The starting design was an 84-residue minibinder that lay with its second and third helices against a DinB family protein from Ferrimicrobium sp. All structures and binding effects described here came from computation, not from experiment.

Target sequence: MSNDLIDPRRSEPAPSANEREMLEGWLNYHRVTLLLKCEGLDEERLNDRPIPTSSLSLHGLVRHLTEVEFYWTSTVLHGITTATRYYCSDSSPDADFNDLETSSFAHDRDAWEEEQRRSDQLMAAFTLDQLSIGGNEPVSLRWILTHLVEEYARHNGHADLLRELLDGAVGC

Starting binder sequence: SLEEALADLPGLDPEEVEKLYDVLSVLVERRPKGSDPREVFEENKRLIEALAEQYGYSMEVVYAIMAAAYSDGNEDLAAEAAAQ

Backbone model:
Amino acid sequence: MSNDLIDPRRSEPAPSANEREMLEGWLNYHRVTLLLKCEGLDEERLNDRPIPTSSLSLHGLVRHLTEVEFYWTSTVLHGITTATRYYCSDSSPDADFNDLETSSFAHDRDAWEEEQRRSDQLMAAFTLDQLSIGGNEPVSLRWILTHLVEEYARHNGHADLLRELLDGAVGC
Amino acid sequence: SLEEALADLPGLDPEEVEKLYDVLSVLVERRPKGSDPREVFEENKRLIEALAEQYGYSMEVVYAIMAAAYSDGNEDLAAEAAAQ
């Protein structure tokens, strides 16, 4: 059944798609879902943390998922050692959510979209069964793609609630 | 350009070449500010050798693709500077 959010940039993978097409399709579906949850809000609202006990914000989720895609496709899948992380460091592991003042939402959204492109290019070099070159232990691209879908789906659940708290907008 | 760099290297699968070029281009794009792209390739030597082995390419082919990725990355920087 179709959800409330309708946008030509977002489509579900075909029900008959092969495994790779299905995983990539659901990943892209969720990438666009988060983008749609951020549209129509000014930067103050994008930075707002409407749950008092939590540092979650829509802007922080975009920063976080940029870090997640970079980590799994650059650092783990390809073992790239020369690219600088976007926000987080060993001394500031939660800077993606905490340090929103260091960059505008527009800048971070653009970085996120460029990282999505790079992630796709990096993943295209592997088959689903091939193991990662980096990280602490080898993992397959299948595992990484599945985990990226998991990360995005969980955080889009957060985004749904954040958006509703900010301006009452609902739908998924 | 990638096509120019590979003109004299026969027997290449265009899809595999594009995938390797894309990975090498990411290395160039995401390098630290002011870093030398040649040093970036050296520091990622394990990755580059693994990809060469995966596709069955000689290092001559890999270096030609690296040169194309390096050249295209520098062209983008030169174009940005010229637009000032």

On binder helix 2, V23, V26 and L27 covered a patch formed by the target's H78, I80, R118 and L122, while K19 and D22 rested against target A124, A125 and Q121. Binder E29 formed salt bridges with target R117 and R118, with binder R30 close by. On helix 3, N44 hydrogen-bonded to target T82, R46 and A50 met target I133, and Q54 and Y55 reached the backbone of target A125.

The first step, K19P+L27F+Y55H, was predicted to make the binder hold its target far less strongly. No reliable placement emerged, so the new contacts were unknown. Proline may have distorted helix 2, phenylalanine may have crowded target I80, and histidine may have fallen short of the target's A125 backbone, but these effects could not be separated.

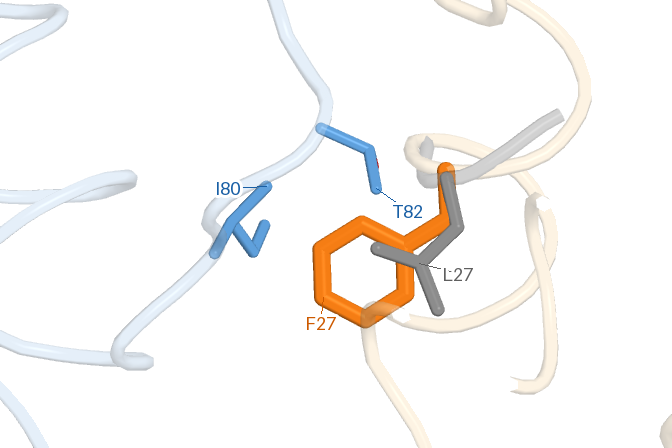
L27F is overlaid on the earlier pose near target I80 and T82, with the old side chain gray, the new one orange and target residues blue. Only one of the repeated predictions is pictured each time, with dashes for its possible hydrogen bonds; the description keeps to bonds found in a majority of the models.

In modelled binding, V26M+R30K+N44G was a large setback from the starting design. M26 kept valine's partners, target R118 and L122. K30 still touched R118 but lost arginine's hydrogen bond to the target's T84 backbone and its contact with Y86. G44 gave up the bond to target T82 and, since glycine favors flexibility, may also have loosened helix 3.

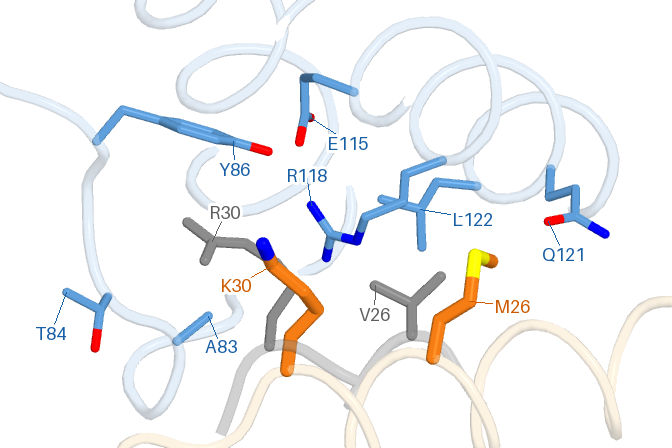
R30K and V26M are shown with target T84, Y86, R118 and L122.

The predicted change in binding for E29D+R31Y+N44Y was a large decrease, and the variant found no dependable pose. Aspartate kept the charge of E29 but had less reach toward the target's arginines, while tyrosine put a bulky ring where N44 had bonded to target T82. Either could have mattered more than losing R31, which had only grazed that threonine.

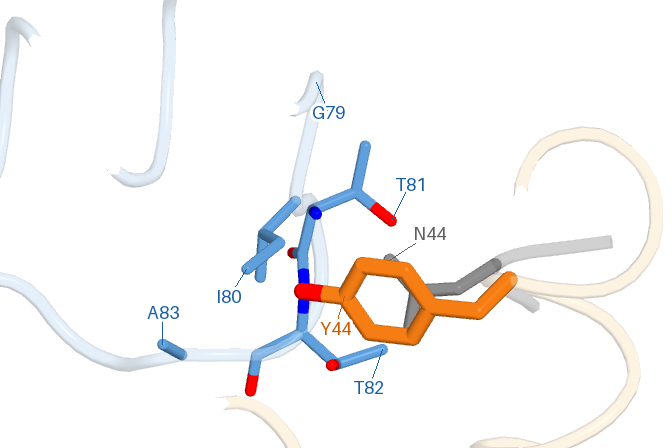
N44Y is overlaid on the earlier pose beside the target loop from G79 to A83.

Evaluating L27I+E29L+L47F suggested much poorer binding, with the binder's position left uncertain. Leucine could not replace the salt bridges of E29, which offered a plausible explanation. The other replacements reshaped side chains that had fitted against target I80 and H78, and may have added to the cost.

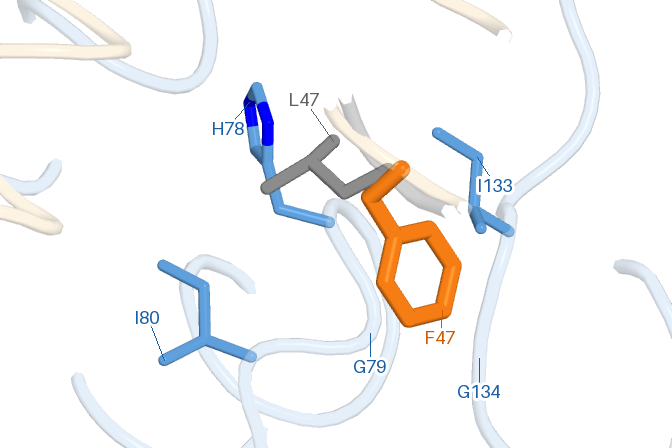
L47F is overlaid on the earlier pose near target H78, G79 and I133.

Within the binder, R30L+L47Q+Y70F increased the predicted affinity, and this variant became the current lead. L30 gave up the bond to the target's T84 backbone but lay against A83 and R118, no longer setting a positive charge beside that arginine. Q47 exchanged leucine's contact with target H78 for a hydrogen bond to the G79 backbone and contact with I133. Binder F70 made no lasting contact. Reduced repulsion and the new bond were both plausible contributors, though neither was tested alone.

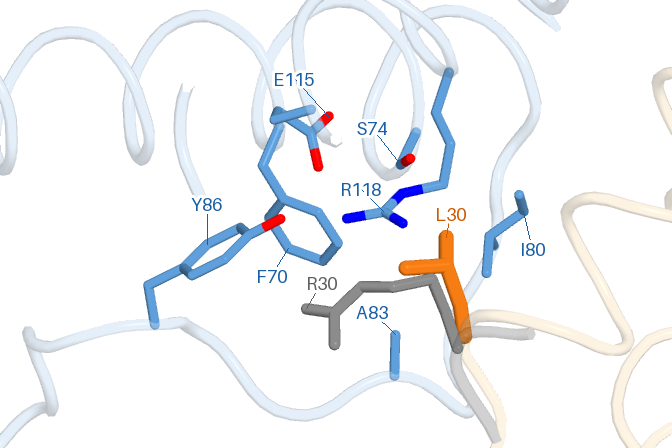
R30L is shown among target F70, A83, Y86 and R118.

Adding G11D+A64E+A67S was predicted to make the binder hold on more strongly, and all three were carried into the current lead. None of these positions, one in a loop and two on helix 4, touched the target steadily before or after, and Q54 lost its hydrogen bond to target Q130. The contacts did not explain the gain.

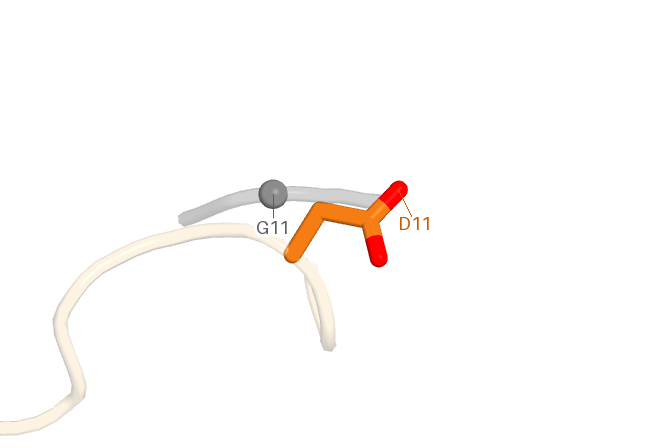
G11D is shown with no target residue near enough to draw.

For predicted binding, V26A+L30A+Q47R fell far behind the current lead, and no trustworthy pose was found. The alanines removed much of the nonpolar surface that had covered target A83, R118 and L122. Arginine also replaced a glutamine that by then hydrogen-bonded to target H78, so lost packing and a poorer polar fit were both possible causes.

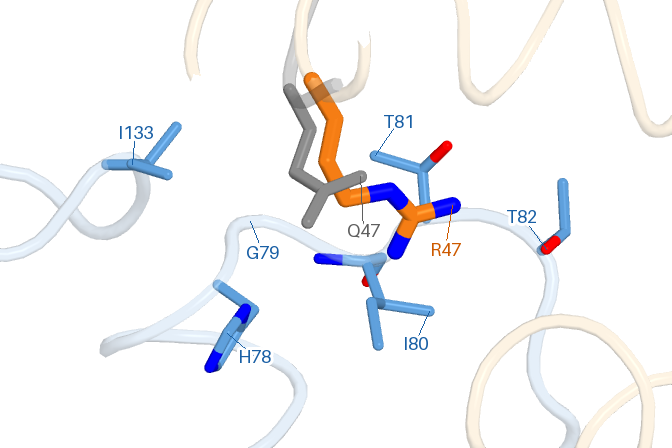
Q47R is overlaid on the earlier pose near target H78, G79 and I133.

The computed effect of K19D+R31Q+L51Y was a steep drop in binding. Q31 gained a hydrogen bond to target T82, and Y51 gained one to target H78 while keeping leucine's contacts with H78 and I133. D19, however, lost lysine's contact with target A124 and A125. New hydrogen bonds need not pay off, because polar groups must shed water to form them.

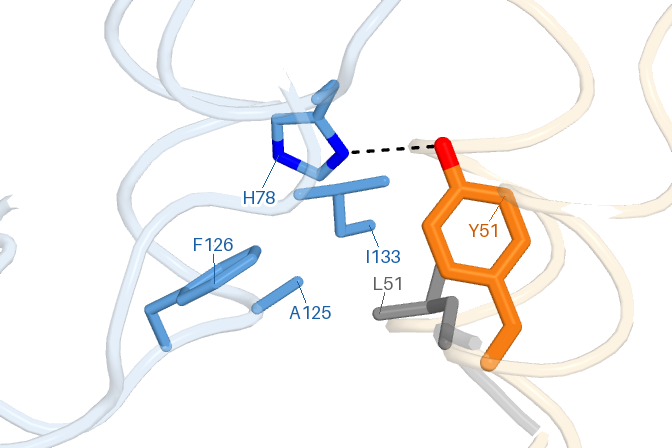
L51Y is shown with target H78, A125, F126 and I133.

Modelling E29Q+L30F+N44R pointed to much weaker binding and gave no settled placement. Glutamine removed the charge that had paired with target R117 and R118, and phenylalanine demanded more room than L30. N44 had been hydrogen-bonding to target T81 and T82, a close-range arrangement that a long arginine probably could not reproduce.

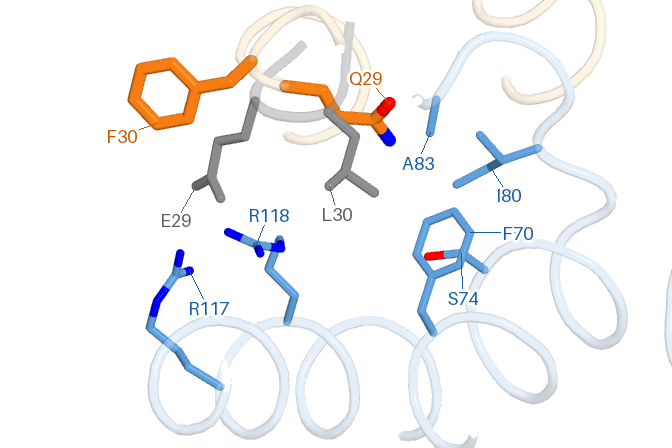
L30F and E29Q are overlaid on the earlier pose near target F70, A83, R117 and R118.

The D22N+M66Y replacements raised the binder's expected affinity and joined the current lead. N22 rested against target Q121 as aspartate had, but without the charge, and position 66 on helix 4 remained out of steady contact. Elsewhere, binder V40 met target T82, while contacts from V26 to target Q121 and from Q54 to target F126 disappeared. These shifts offered no clear reason for the improvement.

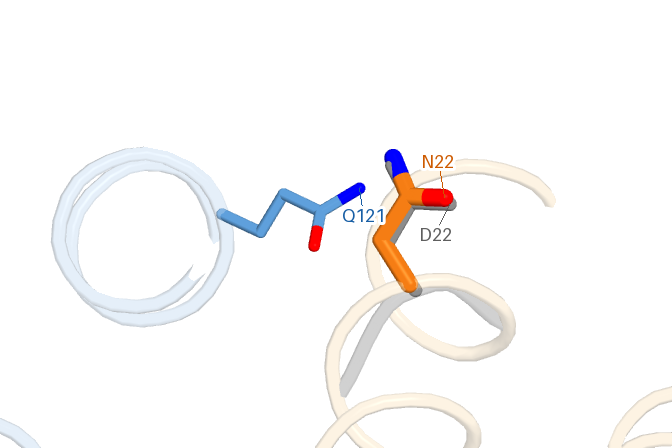
D22N is shown beside target Q121.

With E29T+L51Y, the binder was expected to attach far less strongly. T29 only brushed target R118, losing both salt bridges, and Y51 again hydrogen-bonded to target H78. Binder V40, E43 and N44 also lost contacts with target T81 or T82. The missing charge was a natural suspect, but tyrosine at 51 had now appeared in two large losses and could have shared the blame.

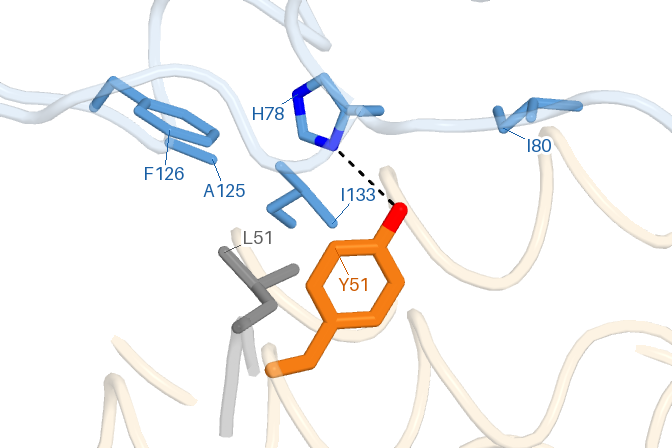
L51Y is shown among target H78, I80, F126 and I133.

In computed binding, K19E+E29D+L30R was a long way back from the current lead. E19 lost contact with target A124 and A125, as D19 had earlier. D29 made no lasting contact despite its negative charge, suggesting that the salt bridges needed glutamate's extra length. R30 restored a like charge beside target R118 and gave up leucine's contacts with target F70 and A83.

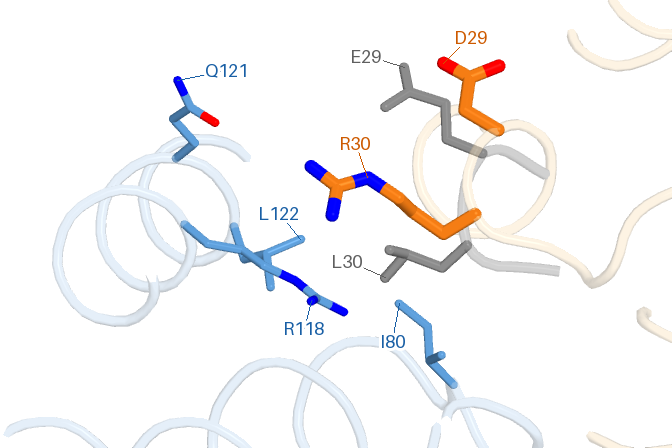
L30R and E29D are shown with target I80, R118 and L122, with the old binder overlaid on the new pose.

The predicted result of R31N+L51M+Q54I was a decrease in binding. N31 grazed target T82 much as arginine had, and M51 kept leucine's partners while adding target F126. I54 also met F126 but could not keep glutamine's hydrogen bond to target Q130. Meanwhile binder P32, V40 and E43 lost contact with T82, so the added nonpolar contact apparently did not make up for what was lost.

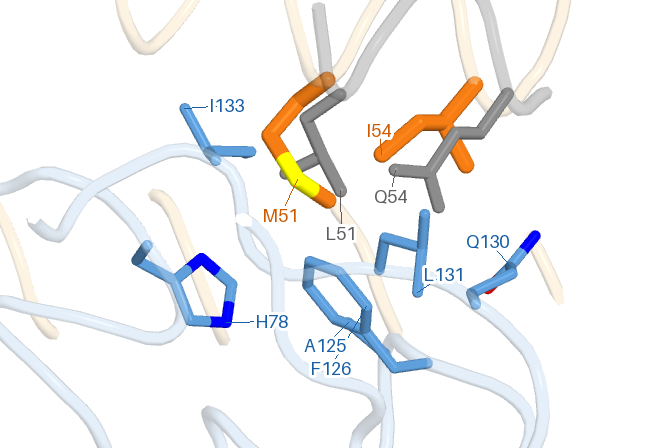
L51M and Q54I are shown with target H78, F126, Q130 and I133.

Assessing K45R+I48F suggested essentially unchanged binding, and the current lead was retained. Neither helix 3 position engaged the target steadily, before or after. Nearby, binder E43 and R46 gained hydrogen bonds to target T81 and I133, respectively, while Q47 lost its bond to target G79. Such shifts may have roughly cancelled.

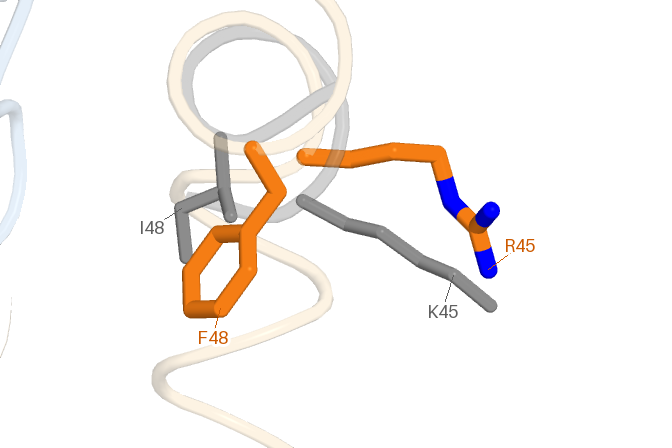
K45R and I48F are shown with no target residue close enough to include.

Introducing R31N+P32A+Q54I sharply lowered the modelled affinity, and the binder took up a different pose. Positions 31 and 32 no longer met target T82, and I54 lay against target R118 and Q121, whereas glutamine had bonded to Q130. R31N and Q54I had earlier accompanied a smaller loss alongside L51M, which hinted that the rigid P32 helped hold the binder's loop in place.

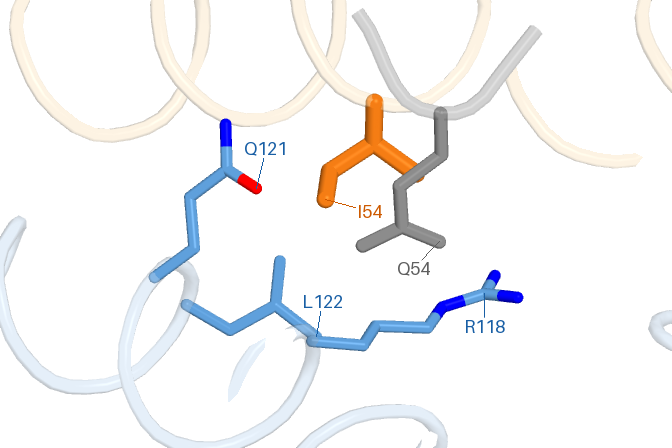
Q54I is shown with target R118, Q121 and L122, with the old binder overlaid on the new pose.

A binder carrying E29F+L30D+A50P was predicted to bind far less strongly and could not be placed reliably. F29 had no charge to offer the target's arginines, and D30 put a carboxylate where leucine had met target F70 and A83. Proline probably disturbed helix 3 where A50 had touched target I133.

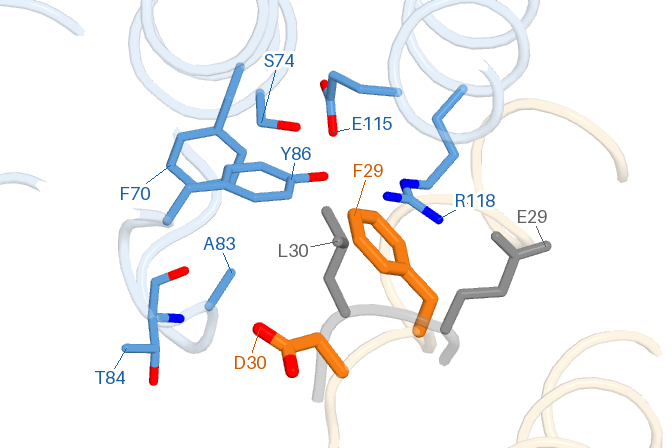
L30D and E29F are overlaid on the earlier pose near target F70, A83 and R118.

The best design overall therefore carried G11D+D22N+R30L+L47Q+A64E+M66Y+A67S+Y70F. Its predicted binding was far better than that of the starting design, and its interface was modelled with confidence.

Final binder sequence: SLEEALADLPDLDPEEVEKLYNVLSVLVELRPKGSDPREVFEENKRQIEALAEQYGYSMEVVYEIYSAAFSDGNEDLAAEAAAQ

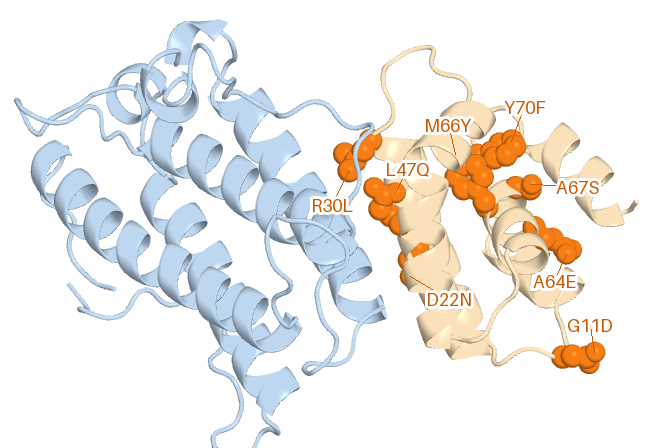
The whole final complex is shown with the target pale blue, the binder pale orange and side chains that differ from the start as orange spheres.

On binder helix 2, the predictions favored modestly sized nonpolar side chains, with V23, V26, L27 and L30 covering the target's F70, H78, I80, A83, R118 and L122. They favored glutamate at 29, with both the charge and the reach for target R117 and R118, and lysine over an acidic residue at 19. In the following loop and helix 3, they favored P32 against target T82, neutral amides at 44, 47 and 54 to hydrogen-bond with the target's loops, and A50 and L51 against target I133, with Y55 bonding to the target's A125 backbone.

Changes to avoid, by the same predictions, included shortening or neutralizing E29, placing a charge at 30, substituting N44, putting tyrosine at 51 and introducing proline into either contact helix. Because every step combined replacements, these preferences remained inferences, and some of the predicted gain came from positions with no steady target contact at all.